Q: What is the target?

A: It is a DUF4369 domain-containing protein from a Bacteroidales bacterium, or possibly one domain of it. The binder is an antibody Fv, with heavy (HC) and light (LC) chains each numbered sequentially. All structures and binding effects here are computed, not measured.

Q: These are the starting sequences.

Target: MKTLYFVFLSAIMISCSNNPKGSVRVQTQSKVYKIVDEVYSLKKLNGNDPNERYDVDKTIKIDTGLYILRVPFHAKAGIFYNDGAIEDTILIKKDKRINVFLVGGDLAGMFASDPKLEIEE

Binder: VH: QVQLLESGGGLVQPGRSLRLSCAASGFTLDGYDMHWVRQPPGKGLEWVSGSNASGTRTVYADSVKGRFTISRDSAKNSLHLQMNSLRVEDTALYYCAKAQLVLNSSGDIDGYLDIWGQGTMVTVSS VL: AIRMTQSPSSLSASVGDRVTITCRASQSTGSGVNWYQQKPGKAPNLLIYADDKLYSGVPSRFSGSGSGTDFTLTISSLQPEDFATYYCQQDSYEGLTFGGGTKVEIK

Structure prediction before any mutation:
């Protein structure tokens, strides 16, 4: 009897979420630059939440708010490497999708342009 | 006709400086990775330095770091190697070489040296 | 840093022989291996790039193979103009690395 009540209360309390949500998708559009481990991160500004890691090429749903987006990148062409991360602030709005693209570089001219994020709403 | 022509070699004393030039003809240097490769007399090939296509990145062999500077002159279509604090072990024939890029089967981008100059001889001796 | 160990350091062969030169990288990088030929008093010439791709104008008797850390240049039927020194080369984070060379001489 006590175990049954605990299980039911836990199930009820876990299932409720009414926070407004938006969505994010992060992908590469570079022939040269790749996202390291195909993973990026979001950290909500002024929150206590940990920095969360997400897979590229998937649309995720996340609470509205202001986030620091971090996209780690790697490129290699011949002996030249460019490794790093781009950080940008994004605003997640209710029922809006943000598409983020890692761009830069060109096979004709290795590292012809710097890596950057293009953000579309 | 695609060519690279090195110049500026000579006999110098240890501790002195020398500036090598590599004139490109038949193609525009900018847009290709460029390298200096040296060969001591009777020995094998040793890479010295590289400059990426845009000239924004340079890399040096450990044996020359802090002493040699690779650079480009886009107006003259030329590559340069400033060699400071020369040592006897820098004695070599210095080649200029153009890299070409190719996508390999692993999805990475490899380079290869398709055009070489004739070389310019640097002798460092007391 | 990648080290390229090339063997043998020299060999003697006759016209018409099949010649095999090997190159071992100290670690696998996924980068292709390039092969160059150098005759005395001349600059190196590219033969093979990206392990097994024949450069334009190079005779089909030259072939490359290998993967990981072990790479091979083969000359299927040695010709008089093939007596030269051969170098393997690979890219790394620290620049280009050449093997020590293999001198192919007339027997």
């Amino acid at each position: 009897m006590k175990t049954l009540y605990f299980v039911f209360l836990s199930a009820i309390m876990i299932s409720c979420s009414n926070n407004p949500k938006g969505s994010v998708r992060v992908q590469t559009q570079s022939k040269v630059y790749k996202i390291v481990d195909e993973v990026y991160s979001l950290k909500k500004l002024n929150g206590n939440d940990p920095n969360e890691r997400y897979d590229v090429d998937k649309t995720i749903k996340i609470d509205t708010g202001l986030y620091i987006l971090r996209v780690p990148f790697h490129a290699k062409a011949g002996i030249f490497y460019n490794d790093g991360a781009i950080e940008d602030t994004i605003l997640i709005k209710k029922d809006k999708r943000i598409n983020v693209f890692l761009v830069g570089g060109d096979l004709a001219g290795m590292f012809a342009s710097d890596p950057k994020l293009e953000i579309e709403e | 006709q695609v060519q690279l022509l090195e110049s500026g070699g000579g006999l110098v004393q240890p501790g002195r400086s020398l500036r090598l030039s590599c004139a490109a003809s038949g193609f525009t240097l900018d847009g290709y990775d460029m390298h200096w490769v040296r060969q001591p007399p009777g020995k094998g090939l040793e890479w010295v330095s590289g400059s990426n296509a845009s000239g924004t990145r340079t890399v040096y062999a450990d044996s020359v770091k802090g002493r040699f500077t690779i650079s480009r002159d886009s107006a003259k279509n030329s590559l340069h190697l400033q060699m400071n604090s020369l040592r006897v072990e820098d004695t070599a024939l210095y080649y200029c070489a153009k890299a070409q890029l190719v996508l390999n089967s692993s999805g990475d981008i490899d380079g290869y040296l398709d055009i070489w100059g004739q070389g310019t001889m640097v002798t460092v001796s007391s | 840093a990648i080290r390229m160990t090339q063997s043998p350091s020299s060999l003697s062969a006759s016209v018409g022989d099949r010649v095999t030169i090997t190159c071992r990288a100290s670690q696998s990088t996924g980068s292709g291996v390039n092969w160059y030929q150098q005759k005395p008093g001349k600059a190196p010439n590219l033969l093979i790039y990206a392990d097994d791709k024949l450069y334009s104008g190079v005779p089909s008797r030259f072939s490359g193979s290998g993967s990981g850390t072990d790479f091979t240049l083969t000359i299927s039927s040695l010709q008089p103009e093939d007596f030269a020194t051969y170098y393997c080369q690979q890219d790394s984070y620290e620049g280009l690395t050449f093997g020590g060379g293999t001198k192919v001489e007339i027997k």

Where is the site?

A: It centres on target residues H74 to D83, a run of strand and loop, flanked by loops around K34 and M110.

Q: One variant combines HC D33E, LC D91G and LC Y93D. The original residues touch target F80, G78 and I79, and Y81, respectively. Is it a stronger or weaker candidate?

A: Neither; it is predicted to be equivalent, so the start remains the working design. HC E33 adds a hydrogen bond to the target's I79 backbone and LC D93 still meets Y81, but LC G91 only grazes I79. Gains and losses may cancel.

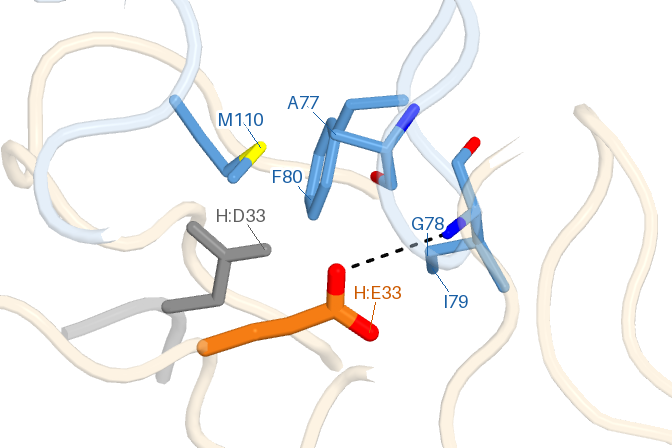
HC D33E near target I79 and F80, with the old side chain gray, the new one orange and target residues blue. In every panel, a dashed line is a polar contact in that particular model; only those that persist from model to model count as bonds in the text.

Q: HC G107 hydrogen-bonds to target K34 through its backbone, and LC Y93 lies against Y81. Do HC G107V and LC Y93R improve binding?

A: Yes, predicted binding improves, and this becomes the working design. HC V107 rests on target K34, while LC R93 keeps Y81 and adds a salt bridge to D83. Arginine's long stem and charged tip plausibly suit that aromatic and acidic pair, though either mutation could contribute.

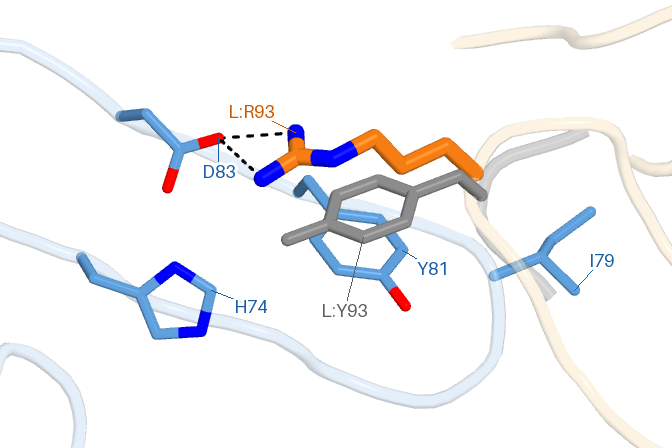
LC Y93R near target Y81 and D83.

Q: HC N52 touches target F80, and HC V107 touches K34. What do HC N52W and HC V107W do to the interaction?

A: They loosen it in the model and are dropped. No reliable pose emerges, so crowding by the tryptophans is only a guess.

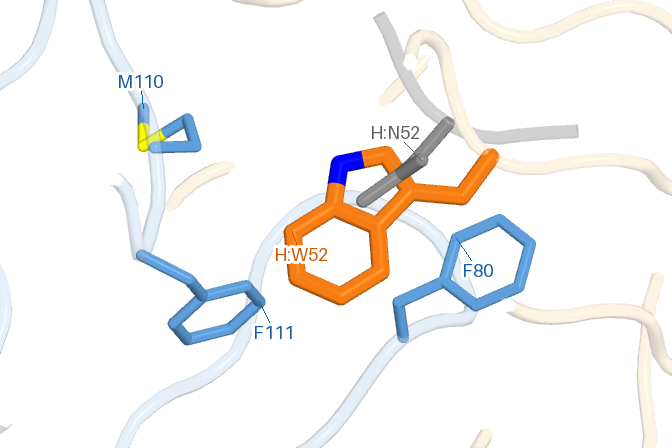
HC N52W near target F80, M110 and F111.

Q: LC D91 now forms a salt bridge with target K76 and touches G78 and I79, while LC S92 skims I79 and Y81. Do LC D91L and LC S92F make the association less stable?

A: Yes, it is predicted to be less stable, so neither stays. Leucine keeps G78 and I79 but cannot pair with K76, and phenylalanine adds little contact. HC W47 and LC L96 also lose target I79. The lost charge pair and packing may both matter.

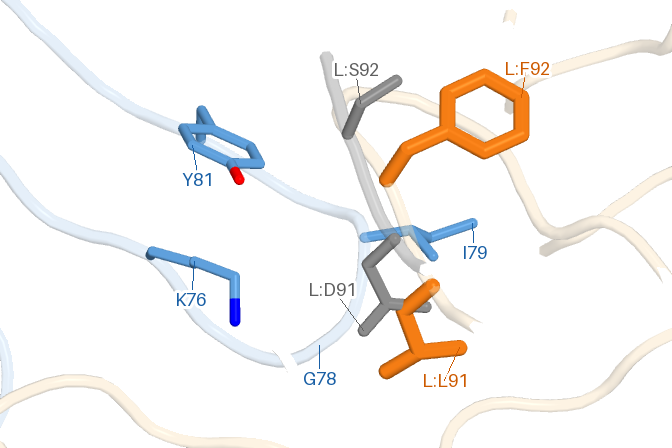
LC D91L and LC S92F near target K76, I79 and Y81.

Q: HC D108 hydrogen-bonds to target H74 and touches K76; LC G95 brushes I79. Is the variant with HC D108F and LC G95K stronger or weaker?

A: Much weaker, the prediction suggests, and it is discarded. Its placement is uncertain. Phenylalanine cannot make the side-chain hydrogen bond, and lysine may not fit where glycine sits.

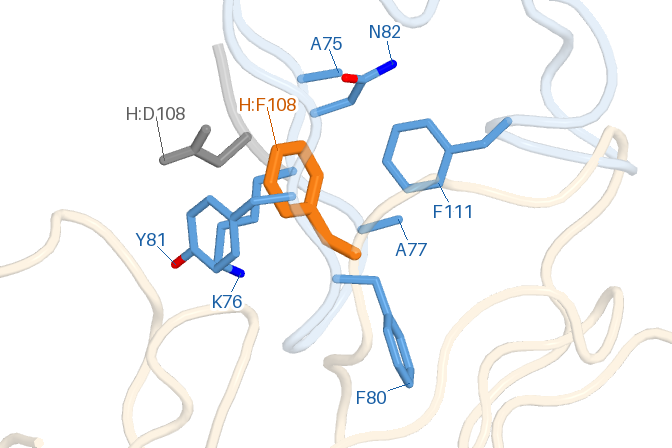
HC D108F, laid onto the earlier pose, near target K76 and A77.

Q: HC L101 contacts target A77 and M110, LC D91 pairs with K76, and LC R93 with D83. Does binding improve with HC L101I, LC D91N and LC R93K?

A: No, predicted binding declines sharply, and the working design stands. There is no dependable pose to inspect. The mutations look conservative, but asparagine removes a charge and lysine has less reach than arginine, so both salt bridges could suffer.

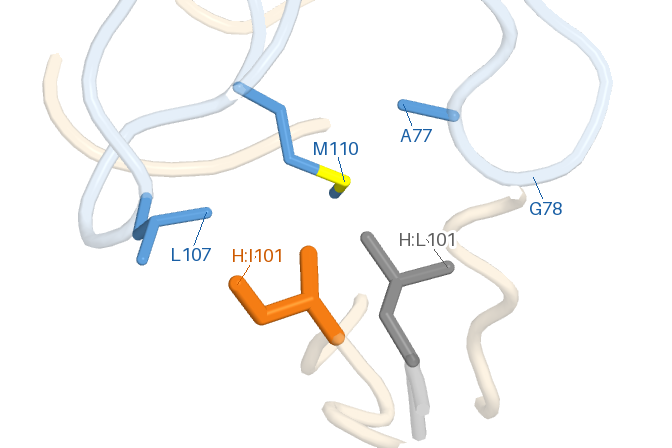
HC L101I near target A77 and M110.

Q: HC L101 sits against target A77 and M110, and HC D110 forms another salt bridge with K76. What do HC L101R and HC D110R do?

A: They greatly loosen the modelled interaction and are rejected. The model cannot settle on a pose, but positive charges facing a lysine and a nonpolar patch are plausible liabilities.

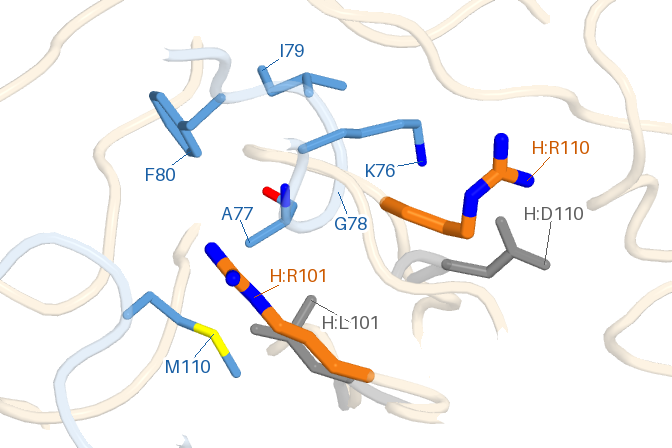
HC L101R and HC D110R, laid onto the earlier pose, near target K76, A77 and M110.

Q: HC D33 touches target F80, HC L101 touches A77 and M110, and LC R93 holds Y81 and D83. Do HC D33F, HC L101E and LC R93Q destabilize the association?

A: Yes, it is predicted to be far less stable, and they are left behind. No trustworthy pose results. Glutamine cannot form the salt bridge, and glutamate may suit the nonpolar patch poorly.

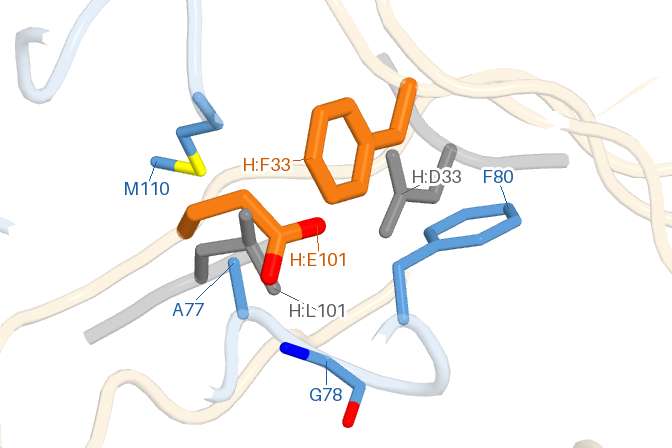
HC D33F and HC L101E near target A77, F80 and M110.

Q: With HC D33 and L101 placed as before, and LC S92 just reaching target I79 and Y81, is a variant with HC D33E, HC L101I and LC S92A stronger or weaker?

A: It seems equivalent in the prediction, so the working design is unchanged. HC E33 keeps target F80, HC I101 keeps M110 but loses A77, and LC A92 stays marginal. Since isoleucine is tolerated here, the earlier decline with HC L101I more likely involves its accompanying LC mutations.

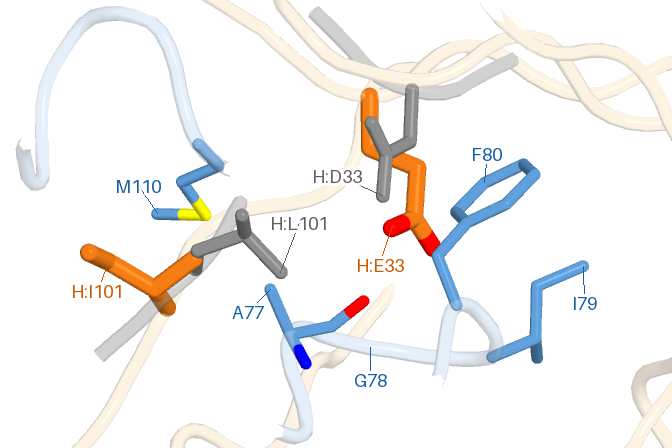
HC L101I and HC D33E near target A77, F80 and M110.

Q: HC G50 grazes target F80, while HC R57 lies on it and hydrogen-bonds to the Y81 backbone. Do HC G50K and HC R57K improve binding?

A: No, computed binding falls steeply, and neither is kept. The pose is unresolved. Lysine may be too large at HC 50, or a poor substitute for arginine's flat tip at HC 57.

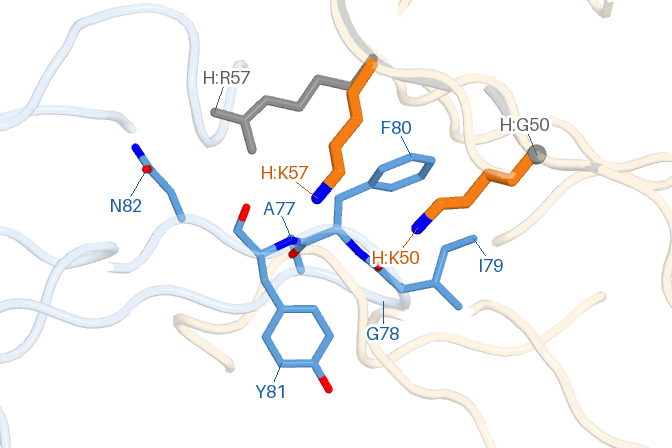
HC R57K and HC G50K, laid onto the earlier pose, near target F80 and Y81.

Q: HC V107 touches target K34. HC I109 contacts A77 and M110, with backbone hydrogen bonds to K76 and G78, and LC D91 pairs with K76. What do HC V107I, HC I109T and LC D91F do?

A: They are predicted to loosen the interaction greatly and are set aside. No credible pose appears, though reduced nonpolar surface at HC 109 and lost charge at LC 91 are possible causes.

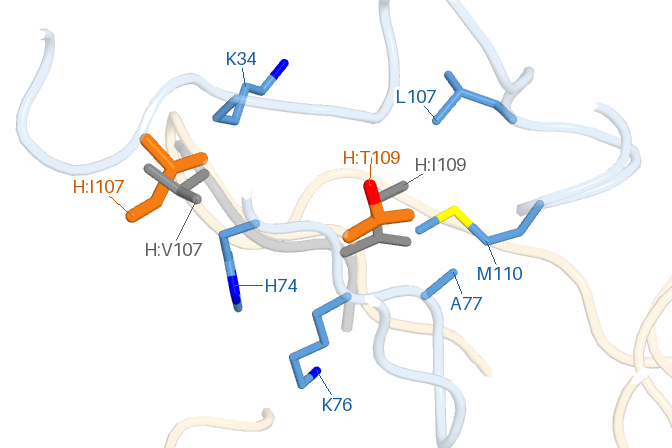
HC I109T and HC V107I near target K34, A77 and M110.

Q: Starting from those same contacts of HC I109 and LC D91, do HC I109F and LC D91E make the association less stable?

A: No, it is predicted to be more stable, giving a new working design. HC F109 keeps the backbone bonds and target A77, and meets L107 in place of M110. LC E91 retains the K76 salt bridge but leaves I79. A broader nonpolar side chain and a longer acid may fit better, but their effects cannot be separated.

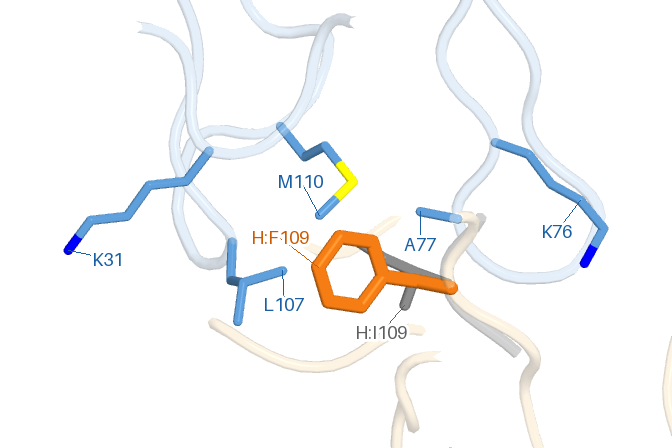
HC I109F near target A77, L107 and M110.

Q: HC L101 now touches only target A77, HC V107 contacts and hydrogen-bonds to K34, and LC E94 has no lasting contact. Is the variant with HC L101Y, HC V107G and LC E94N stronger or weaker?

A: Stronger, by prediction, and it becomes the working design. HC Y101 spans target A77, G78 and M110, while the restored HC G107 only skims K34 and LC N94 makes no stable contact. The ring's wider coverage is the likeliest explanation, though it is not isolated.

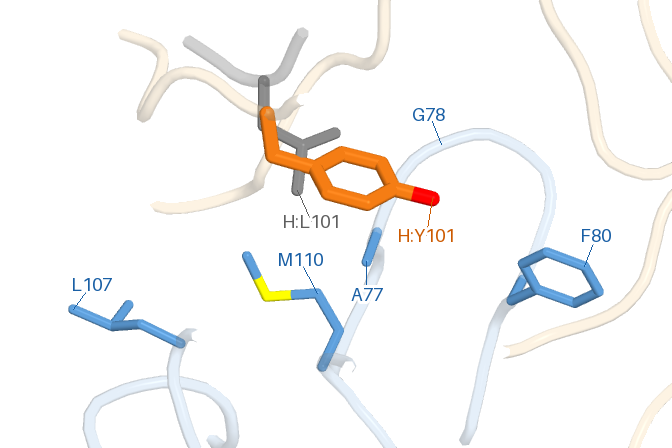
HC L101Y near target A77, G78 and M110.

Q: HC N52 rests on target F80, and HC D108 engages H74 and K76. Do HC N52S and HC D108G improve binding?

A: No, predicted binding declines, so both are dropped. Serine keeps F80, but glycine loses the H74 hydrogen bond and most contact with K76. HC F109 also leaves target A77. The missing aspartate is the more apparent cause.

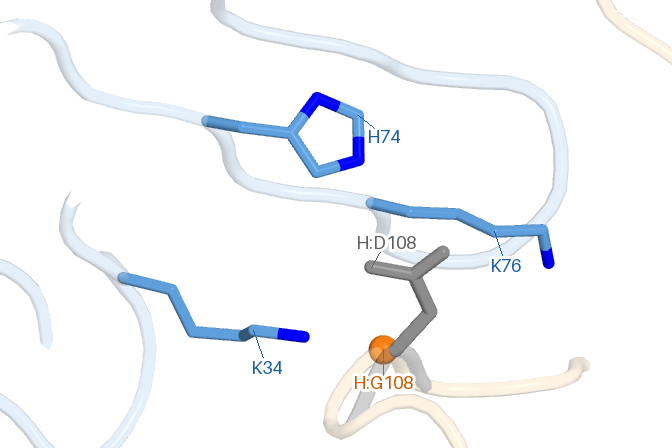
HC D108G near target H74 and K76.

Q: Which design is best overall?

A: The one carrying HC L101Y and I109F with LC D91E, Y93R and E94N. Its predicted binding is far better than the start's, with moderate confidence in the interface.

Final sequences: VH: QVQLLESGGGLVQPGRSLRLSCAASGFTLDGYDMHWVRQPPGKGLEWVSGSNASGTRTVYADSVKGRFTISRDSAKNSLHLQMNSLRVEDTALYYCAKAQYVLNSSGDFDGYLDIWGQGTMVTVSS VL: AIRMTQSPSSLSASVGDRVTITCRASQSTGSGVNWYQQKPGKAPNLLIYADDKLYSGVPSRFSGSGSGTDFTLTISSLQPEDFATYYCQQESRNGLTFGGGTKVEIK

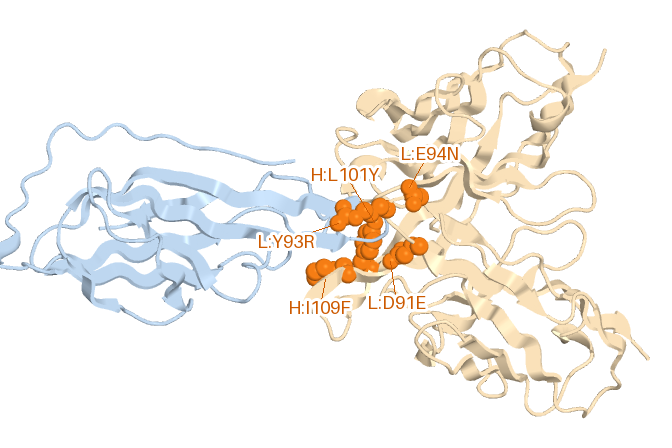
The final complex, with the target pale blue, the binder pale orange and side chains that differ from the start as orange spheres.

Q: What does this target want from a binder?

A: The predictions favor aromatics at HC 101 and 109 over the target's A77, L107 and M110 patch, with the HC 109 backbone bonded to K76 and G78. They favor acids at LC 91, HC 108 and HC 110 around target K76 and H74, and arginine at LC 93 for Y81 and D83. Target I79 is cradled by HC H35, W47, V59 and LC L96, and F80 by HC D33, N52, R57 and V59.

Because mutations come in groups, individual preferences remain inferences. The predictions generally argue against removing those acids, charging HC 101, or adding bulk at HC 50, HC 52 and LC 95.